# Substitutions in a nanobody against an AP2/ERF domain-containing protein from Catenulispora

Target sequence: MNVSSHPTIPGLCNGWGDGFFSTIRAMNLPEGRRWRTNAWRTRENTHDYLGDFTSRADAVAAVAEWAGGDL

Starting nanobody, numbered sequentially along the chain: QVQLVESGGGLVQAGGSLRLSCAASGLSFDDYLMGWFRQAPGKEREFVAAILFFGNPLYADSVKGRFTISRDNSKNTQYLQMNSLKPEDTAVYYCAAIDIGYEPPEGGEPYWGQGTQVTVSS

The predicted pose of the binder on its target:
Amino acid sequence: MNVSSHPTIPGLCNGWGDGFFSTIRAMNLPEGRRWRTNAWRTRENTHDYLGDFTSRADAVAAVAEWAGGDL
Amino acid sequence: QVQLVESGGGLVQAGGSLRLSCAASGLSFDDYLMGWFRQAPGKEREFVAAILFFGNPLYADSVKGRFTISRDNSKNTQYLQMNSLKPEDTAVYYCAAIDIGYEPPEGGEPYWGQGTQVTVSS
């Protein structure tokens, strides 16, 4: 899985690979900073909201697990 | 206030080429993931292409190698170059601006253009 950061907005990135892409956006919520994560399957034409994670690493790992499908 | 205006559609013979344009206003590409979707009569809308951050392109398998997505940031316009067109590419093509984390918990709701018809004859 590949990760590309937004050129000017810190805390915003894509996680992407074969047949999928995602957005990970850092947000400052009342309960603390979260990484809001959405993902799309391009073959199935579906969108999934994966969650608001407490770290960027957890958001990236969630996309990777979701993209693998069986793990 | 957000407007996406597609142009460049038309009738073309199989094997031909078309270039679609999408002029955006009322939004900054920094705040949206830009892409193209298409819908053939009686079918669900399907993903065609998107430009990821840093300009990384992503394509549906059915168009990979034939279509090229690009954008001109100075004109707030994205393009879809379509080569080696097939009758199966016949559809209304929509420019999409996908919300990348808007206030609702899910996000990901697109703004859509009105569409431009592409018809590929054999």

All structures and binding outcomes here came from computational prediction rather than measurement.

## Phe53 to Leu

Under the substitution Phe53 to Leu, predicted binding was worse than for the starting design. In the binder's CDR2, Phe53 lay against target His6, Leu12, Cys13 and Asn14 and made a backbone hydrogen bond to Asn14. The variant could not be placed reliably, suggesting that leucine was a poor replacement for the broad, flat ring.

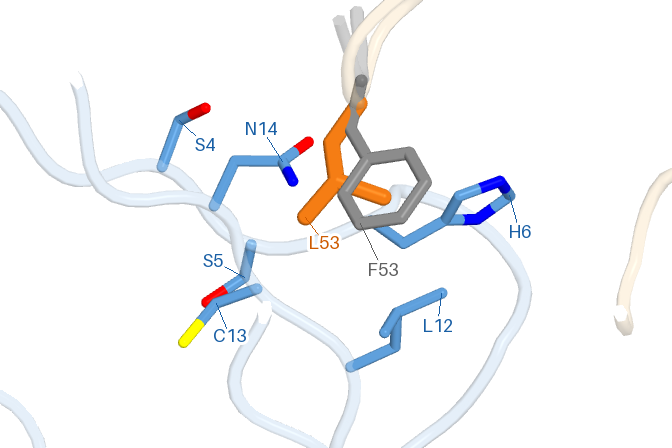
Phe53 to Leu near target His6, Leu12, Cys13 and Asn14, with the old side chain gray, the new one orange and target residues blue. Here and below, any dashes link polar atoms that lie close in one sampled model; the text goes by what most predictions agree on, which may be fewer bonds.

## Phe53 to Arg

Phe53 to Arg, compared with the starting design, produced looser predicted binding. Its position on the target was also uncertain. A flexible, charged side chain probably suited the partly nonpolar surface around target Leu12 and Cys13 less well than the ring.

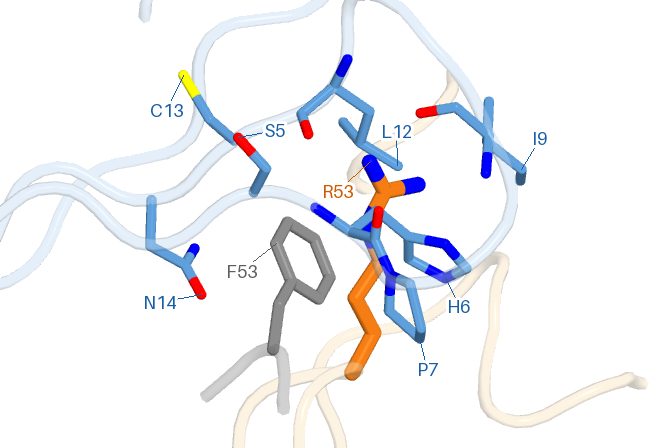
Phe53 to Arg, overlaid on the earlier design's pose, near target His6, Leu12, Cys13 and Asn14.

## Pro105 to Tyr

The Pro105 to Tyr variant was predicted to bind about as well as the starting design, which was retained. This CDR3 proline only grazed target Arg36 and Tyr49, and tyrosine grazed Tyr49 alone. The position appeared too peripheral for a larger side chain to matter.

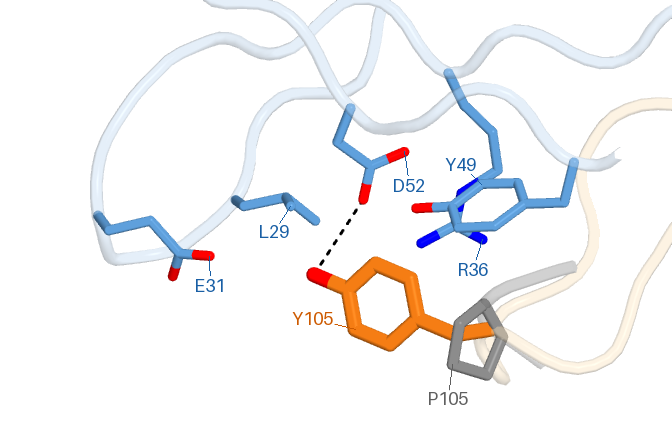
Pro105 to Tyr near target Arg36 and Tyr49.

## Leu52 to Ile

With Leu52 changed to Ile, modelled binding was worse. The CDR2 leucine nestled against target Asn14, Trp16 and Phe21, whereas the variant had no dependable placement. Isoleucine is equally large but branches nearer the backbone, so shape was the likely difficulty.

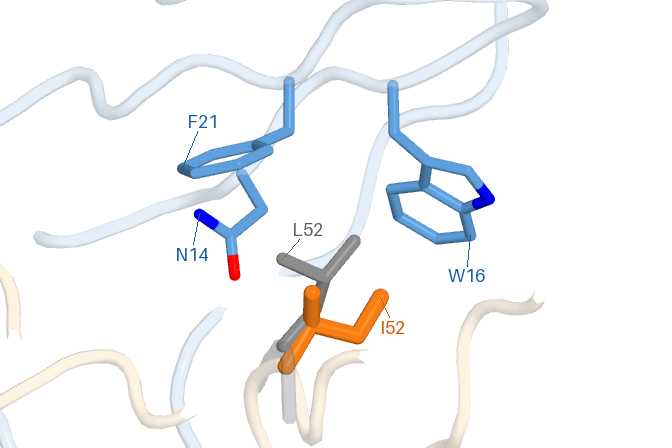
Leu52 to Ile near target Asn14, Trp16 and Phe21.

## Tyr102 to Trp

Tyr102 to Trp gave roughly equivalent predicted binding, and the starting design remained the best so far. The CDR3 tyrosine brushed target Arg25 and Arg36, and tryptophan brushed only Arg36. Aromatic rings can stack against arginine, but neither made substantial contact here.

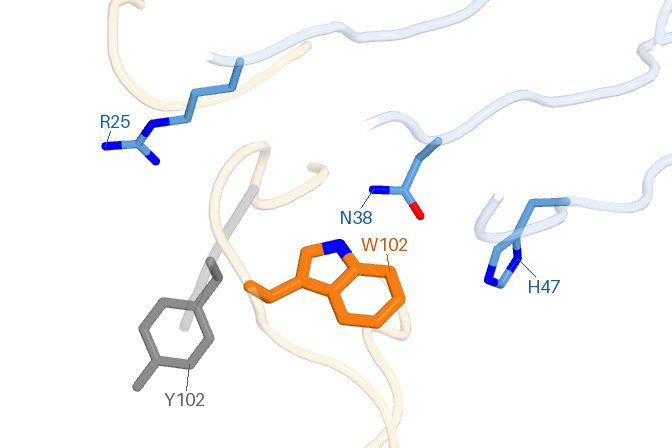
Tyr102 to Trp near target Arg25, Asn38 and His47.

## Phe54 to His

The Phe54 to His variant behaved as a greatly improved binder in the prediction and became the best design so far. In CDR2, phenylalanine had rested on target Pro7; histidine instead met Ser4 and hydrogen-bonded to the Ser5 backbone. Elsewhere, binder Leu33 gained contact with target Thr23 and binder Gly101 formed a backbone hydrogen bond to target Arg36, while binder Asn56 lost its hydrogen bond to target Ser4. The smaller side chain may have let the whole nanobody settle more favorably.

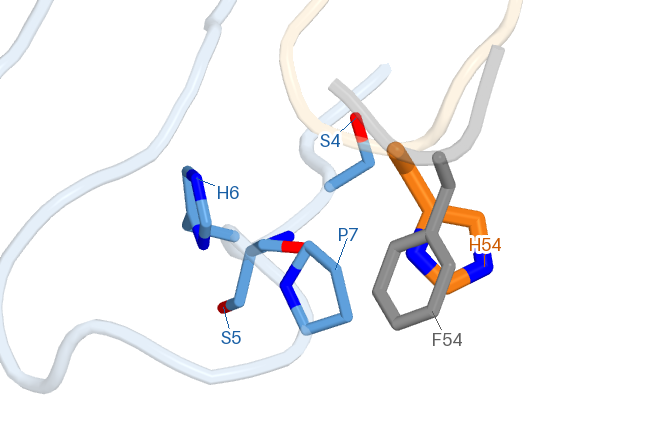
Phe54 to His near target Ser4, Ser5, His6 and Pro7.

## Leu52 to Ile, with His54

Under Leu52 to Ile, predicted binding was far worse than for the His54 design. Leucine had still contacted target Asn14, Trp16 and Phe21, and the isoleucine variant again lacked a reliable binding mode. The change at position 54 had evidently not relaxed this shape preference.

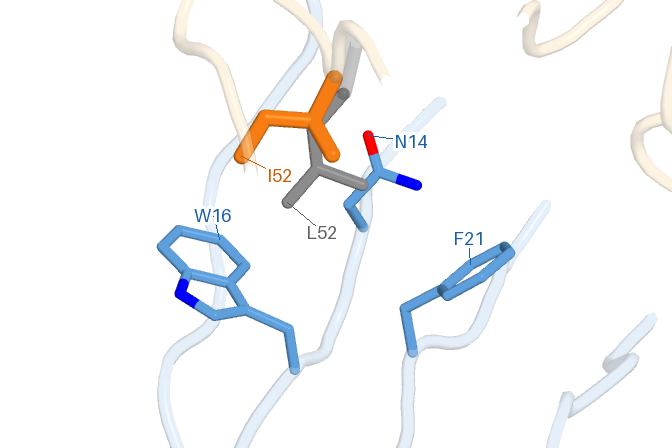
Leu52 to Ile in the His54 design, near target Asn14, Trp16 and Phe21.

## His54 to Tyr

His54 to Tyr, compared with the best design so far, produced much looser predicted binding. Histidine had engaged target Ser4 and Ser5, but no trustworthy arrangement emerged for tyrosine. Although tyrosine can also donate a hydrogen bond, it probably brought too much bulk, as phenylalanine may have done.

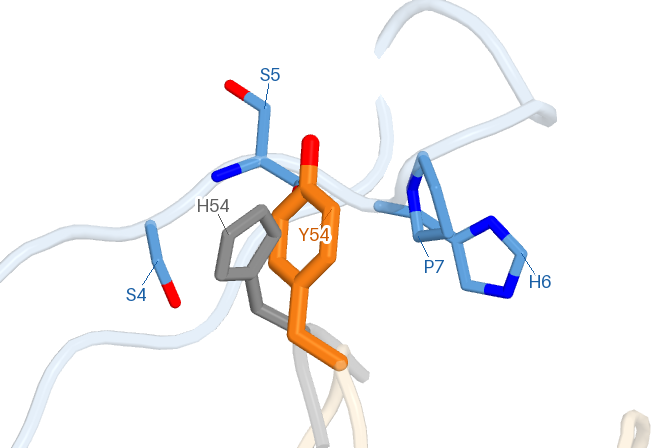
His54 to Tyr near target Ser4, Ser5, His6 and Pro7.

## Leu52 to Tyr

The Leu52 to Tyr variant was modelled as a severely compromised binder relative to the His54 design. Its placement was unresolved, so new contacts could not be assigned. A rigid ring with a hydroxyl group presumably fitted poorly where leucine met target Asn14, Trp16 and Phe21.

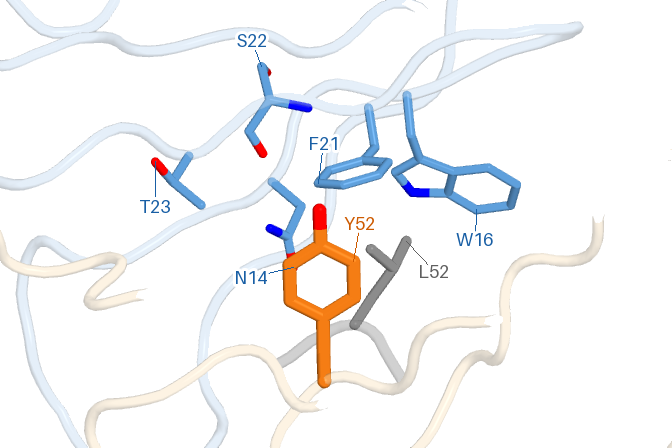
Leu52 to Tyr, overlaid on the earlier design's pose, near target Asn14, Trp16 and Phe21.

## Ile98 to Thr

With Ile98 changed to Thr, computed binding was much worse. The CDR3 isoleucine sat against target Phe21 and Trp40, while threonine only skimmed Trp40. Binder Leu33 also lost contact with target Thr23. Threonine keeps the branching but is shorter and more polar, and probably left this aromatic patch poorly covered.

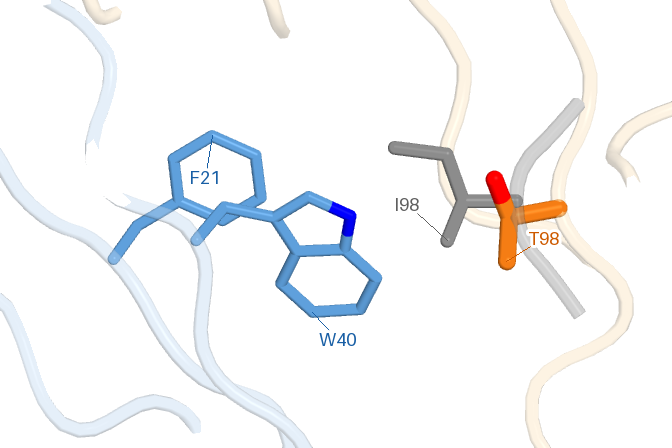
Ile98 to Thr near target Phe21 and Trp40.

## His54 to Ala

His54 to Ala produced much tighter predicted binding than the His54 design and replaced it as the best so far. Alanine gave up the hydrogen bond to target Ser5 and made only glancing contact with Ser4, Ser5, Pro7 and Asn14. Binder Asn56 also lost a contact with target Trp16.

These contacts did not explain the gain. However, alanine outperformed histidine, which outperformed phenylalanine and tyrosine, suggesting that relief of crowding mattered more than the hydrogen bond.

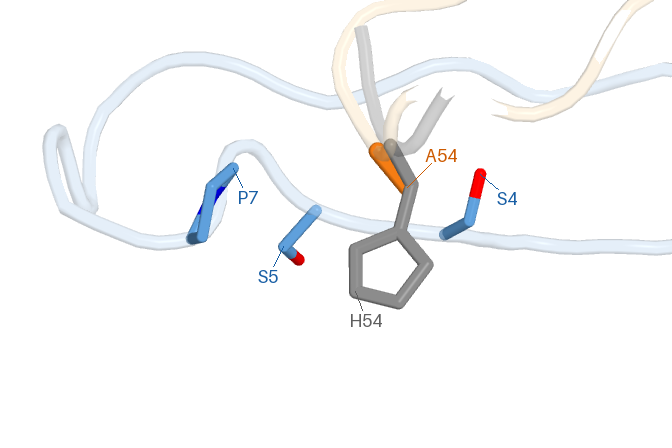
His54 to Ala near target Ser4, Ser5 and Pro7.

## Phe53 to Leu, with Ala54

The Phe53 to Leu variant was predicted to be a much poorer binder than the Ala54 design. Phe53 now reached target Thr23 as well as His6, Leu12, Cys13 and Asn14, keeping its backbone hydrogen bond. Leucine again left the complex uncertain, supporting a preference for the ring.

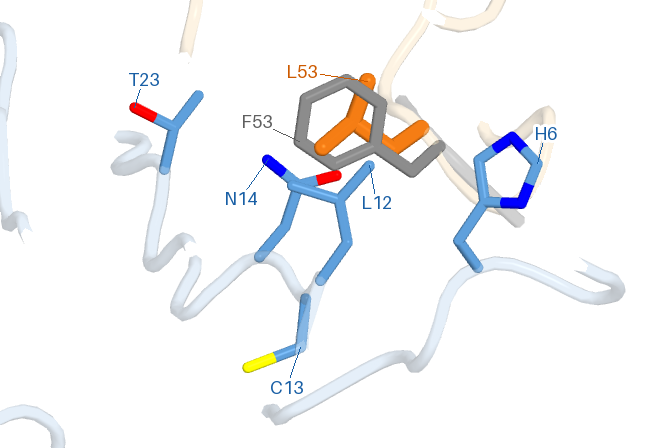
Phe53 to Leu in the Ala54 design, near target His6, Leu12, Cys13, Asn14 and Thr23.

## Leu33 to Phe

Under Leu33 to Phe, modelled binding was far worse. Both side chains at this CDR1 position contacted target Phe21 and Thr23. However, binder Asp30 lost its hydrogen bond to target His6, and binder Ile98 lost contact with target Phe21. The larger ring may have kept its own partners by displacing its neighbors.

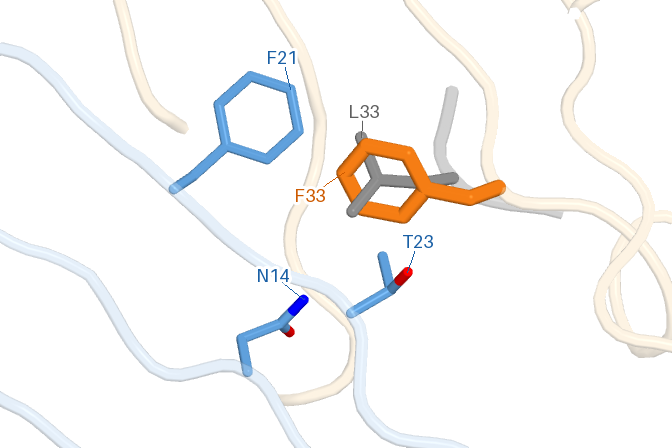
Leu33 to Phe near target Asn14, Phe21 and Thr23.

## Ile98 to Phe

Ile98 to Phe, compared with the Ala54 design, produced looser predicted binding. The ring retained contact with target Trp40 but lost Phe21. Binder Asp31 gained a salt bridge to target Arg25, and binder Arg45 and Tyr102 gained backbone hydrogen bonds to target Asn45 and Asn38, respectively. These additions apparently did not compensate. Threonine had also lost Phe21, suggesting that isoleucine's value lay in spanning both aromatic residues.

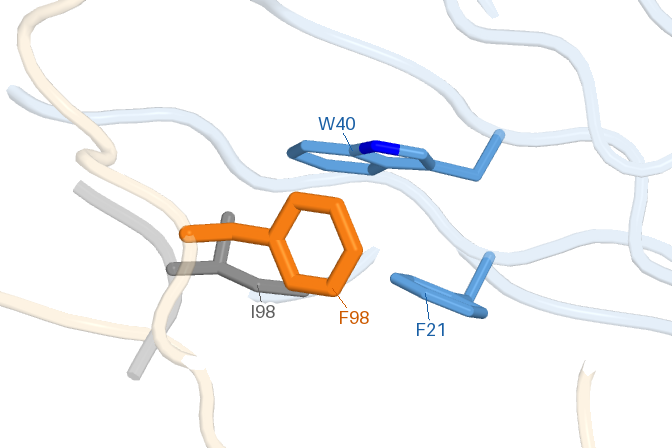
Ile98 to Phe near target Phe21 and Trp40.

## Leu52 to Phe

The Leu52 to Phe variant behaved in the prediction as a badly compromised binder relative to the Ala54 design. Leucine's fit against target Asn14, Trp16 and Phe21 gave way to an uncertain placement. Since phenylalanine lacks a hydroxyl group, tyrosine's earlier difficulty probably involved the ring itself.

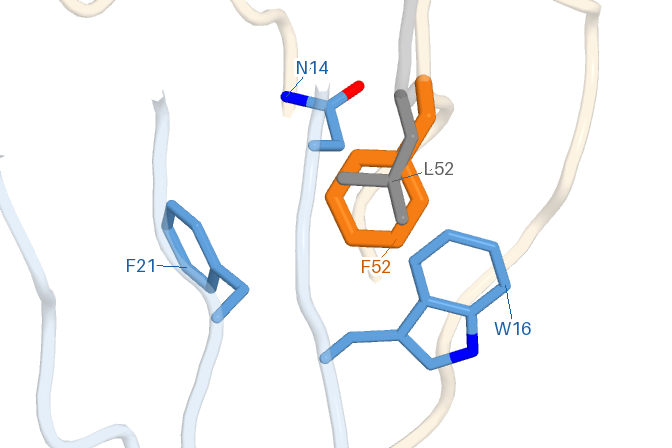
Leu52 to Phe near target Asn14, Trp16 and Phe21.

## Leu52 to Gly

With Leu52 changed to Gly, predicted binding was far worse than for the Ala54 design, and no reliable complex emerged. Glycine removed the side chain facing target Asn14, Trp16 and Phe21 and may have loosened the loop. Together, the substitutions here suggested a space that needed filling with leucine's particular shape.

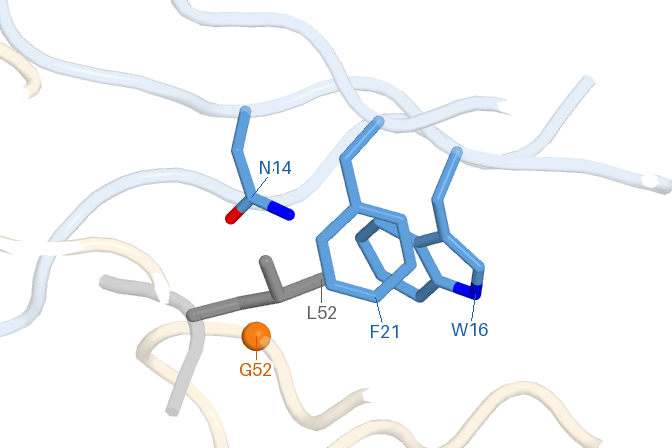
Leu52 to Gly near target Asn14, Trp16 and Phe21.

## The resulting design and the target's preferences

The best design overall differed from the start only by Phe54 to Ala. It had a confidently modelled interface and was predicted to bind far better.

Final sequence: QVQLVESGGGLVQAGGSLRLSCAASGLSFDDYLMGWFRQAPGKEREFVAAILFAGNPLYADSVKGRFTISRDNSKNTQYLQMNSLKPEDTAVYYCAAIDIGYEPPEGGEPYWGQGTQVTVSS

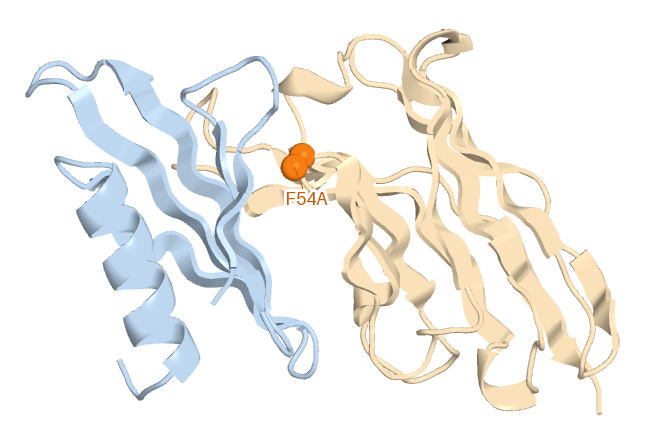
The whole final complex, with the target pale blue, the binder pale orange and the changed side chain as orange spheres.

The predictions favored a closely fitted nonpolar core around target Phe21, with leucine at binder positions 33 and 52 and isoleucine at 98. Leu52 also reached target Trp16, and Ile98 reached Trp40. Next to this core, they favored phenylalanine at binder position 53, across target His6, Leu12, Cys13, Asn14 and Thr23, and a small side chain at 54.

Binder Phe47, Leu58 and Ile100 added nonpolar contacts. Binder Asp30 and Gly101 hydrogen-bonded to target His6 and Arg36, respectively, and binder Asp61 formed a salt bridge with target Arg43 despite lying near the like-charged Asp18. None of these positions was varied, so their preferences remained untested.

Larger aromatic side chains at binder positions 102 and 105 made little difference. The predictions favored avoiding bulk at 54, loss of the ring at 53, aromatic replacements at 33, 52 and 98, and substitutions that shrank or reshaped the side chains at 52 and 98.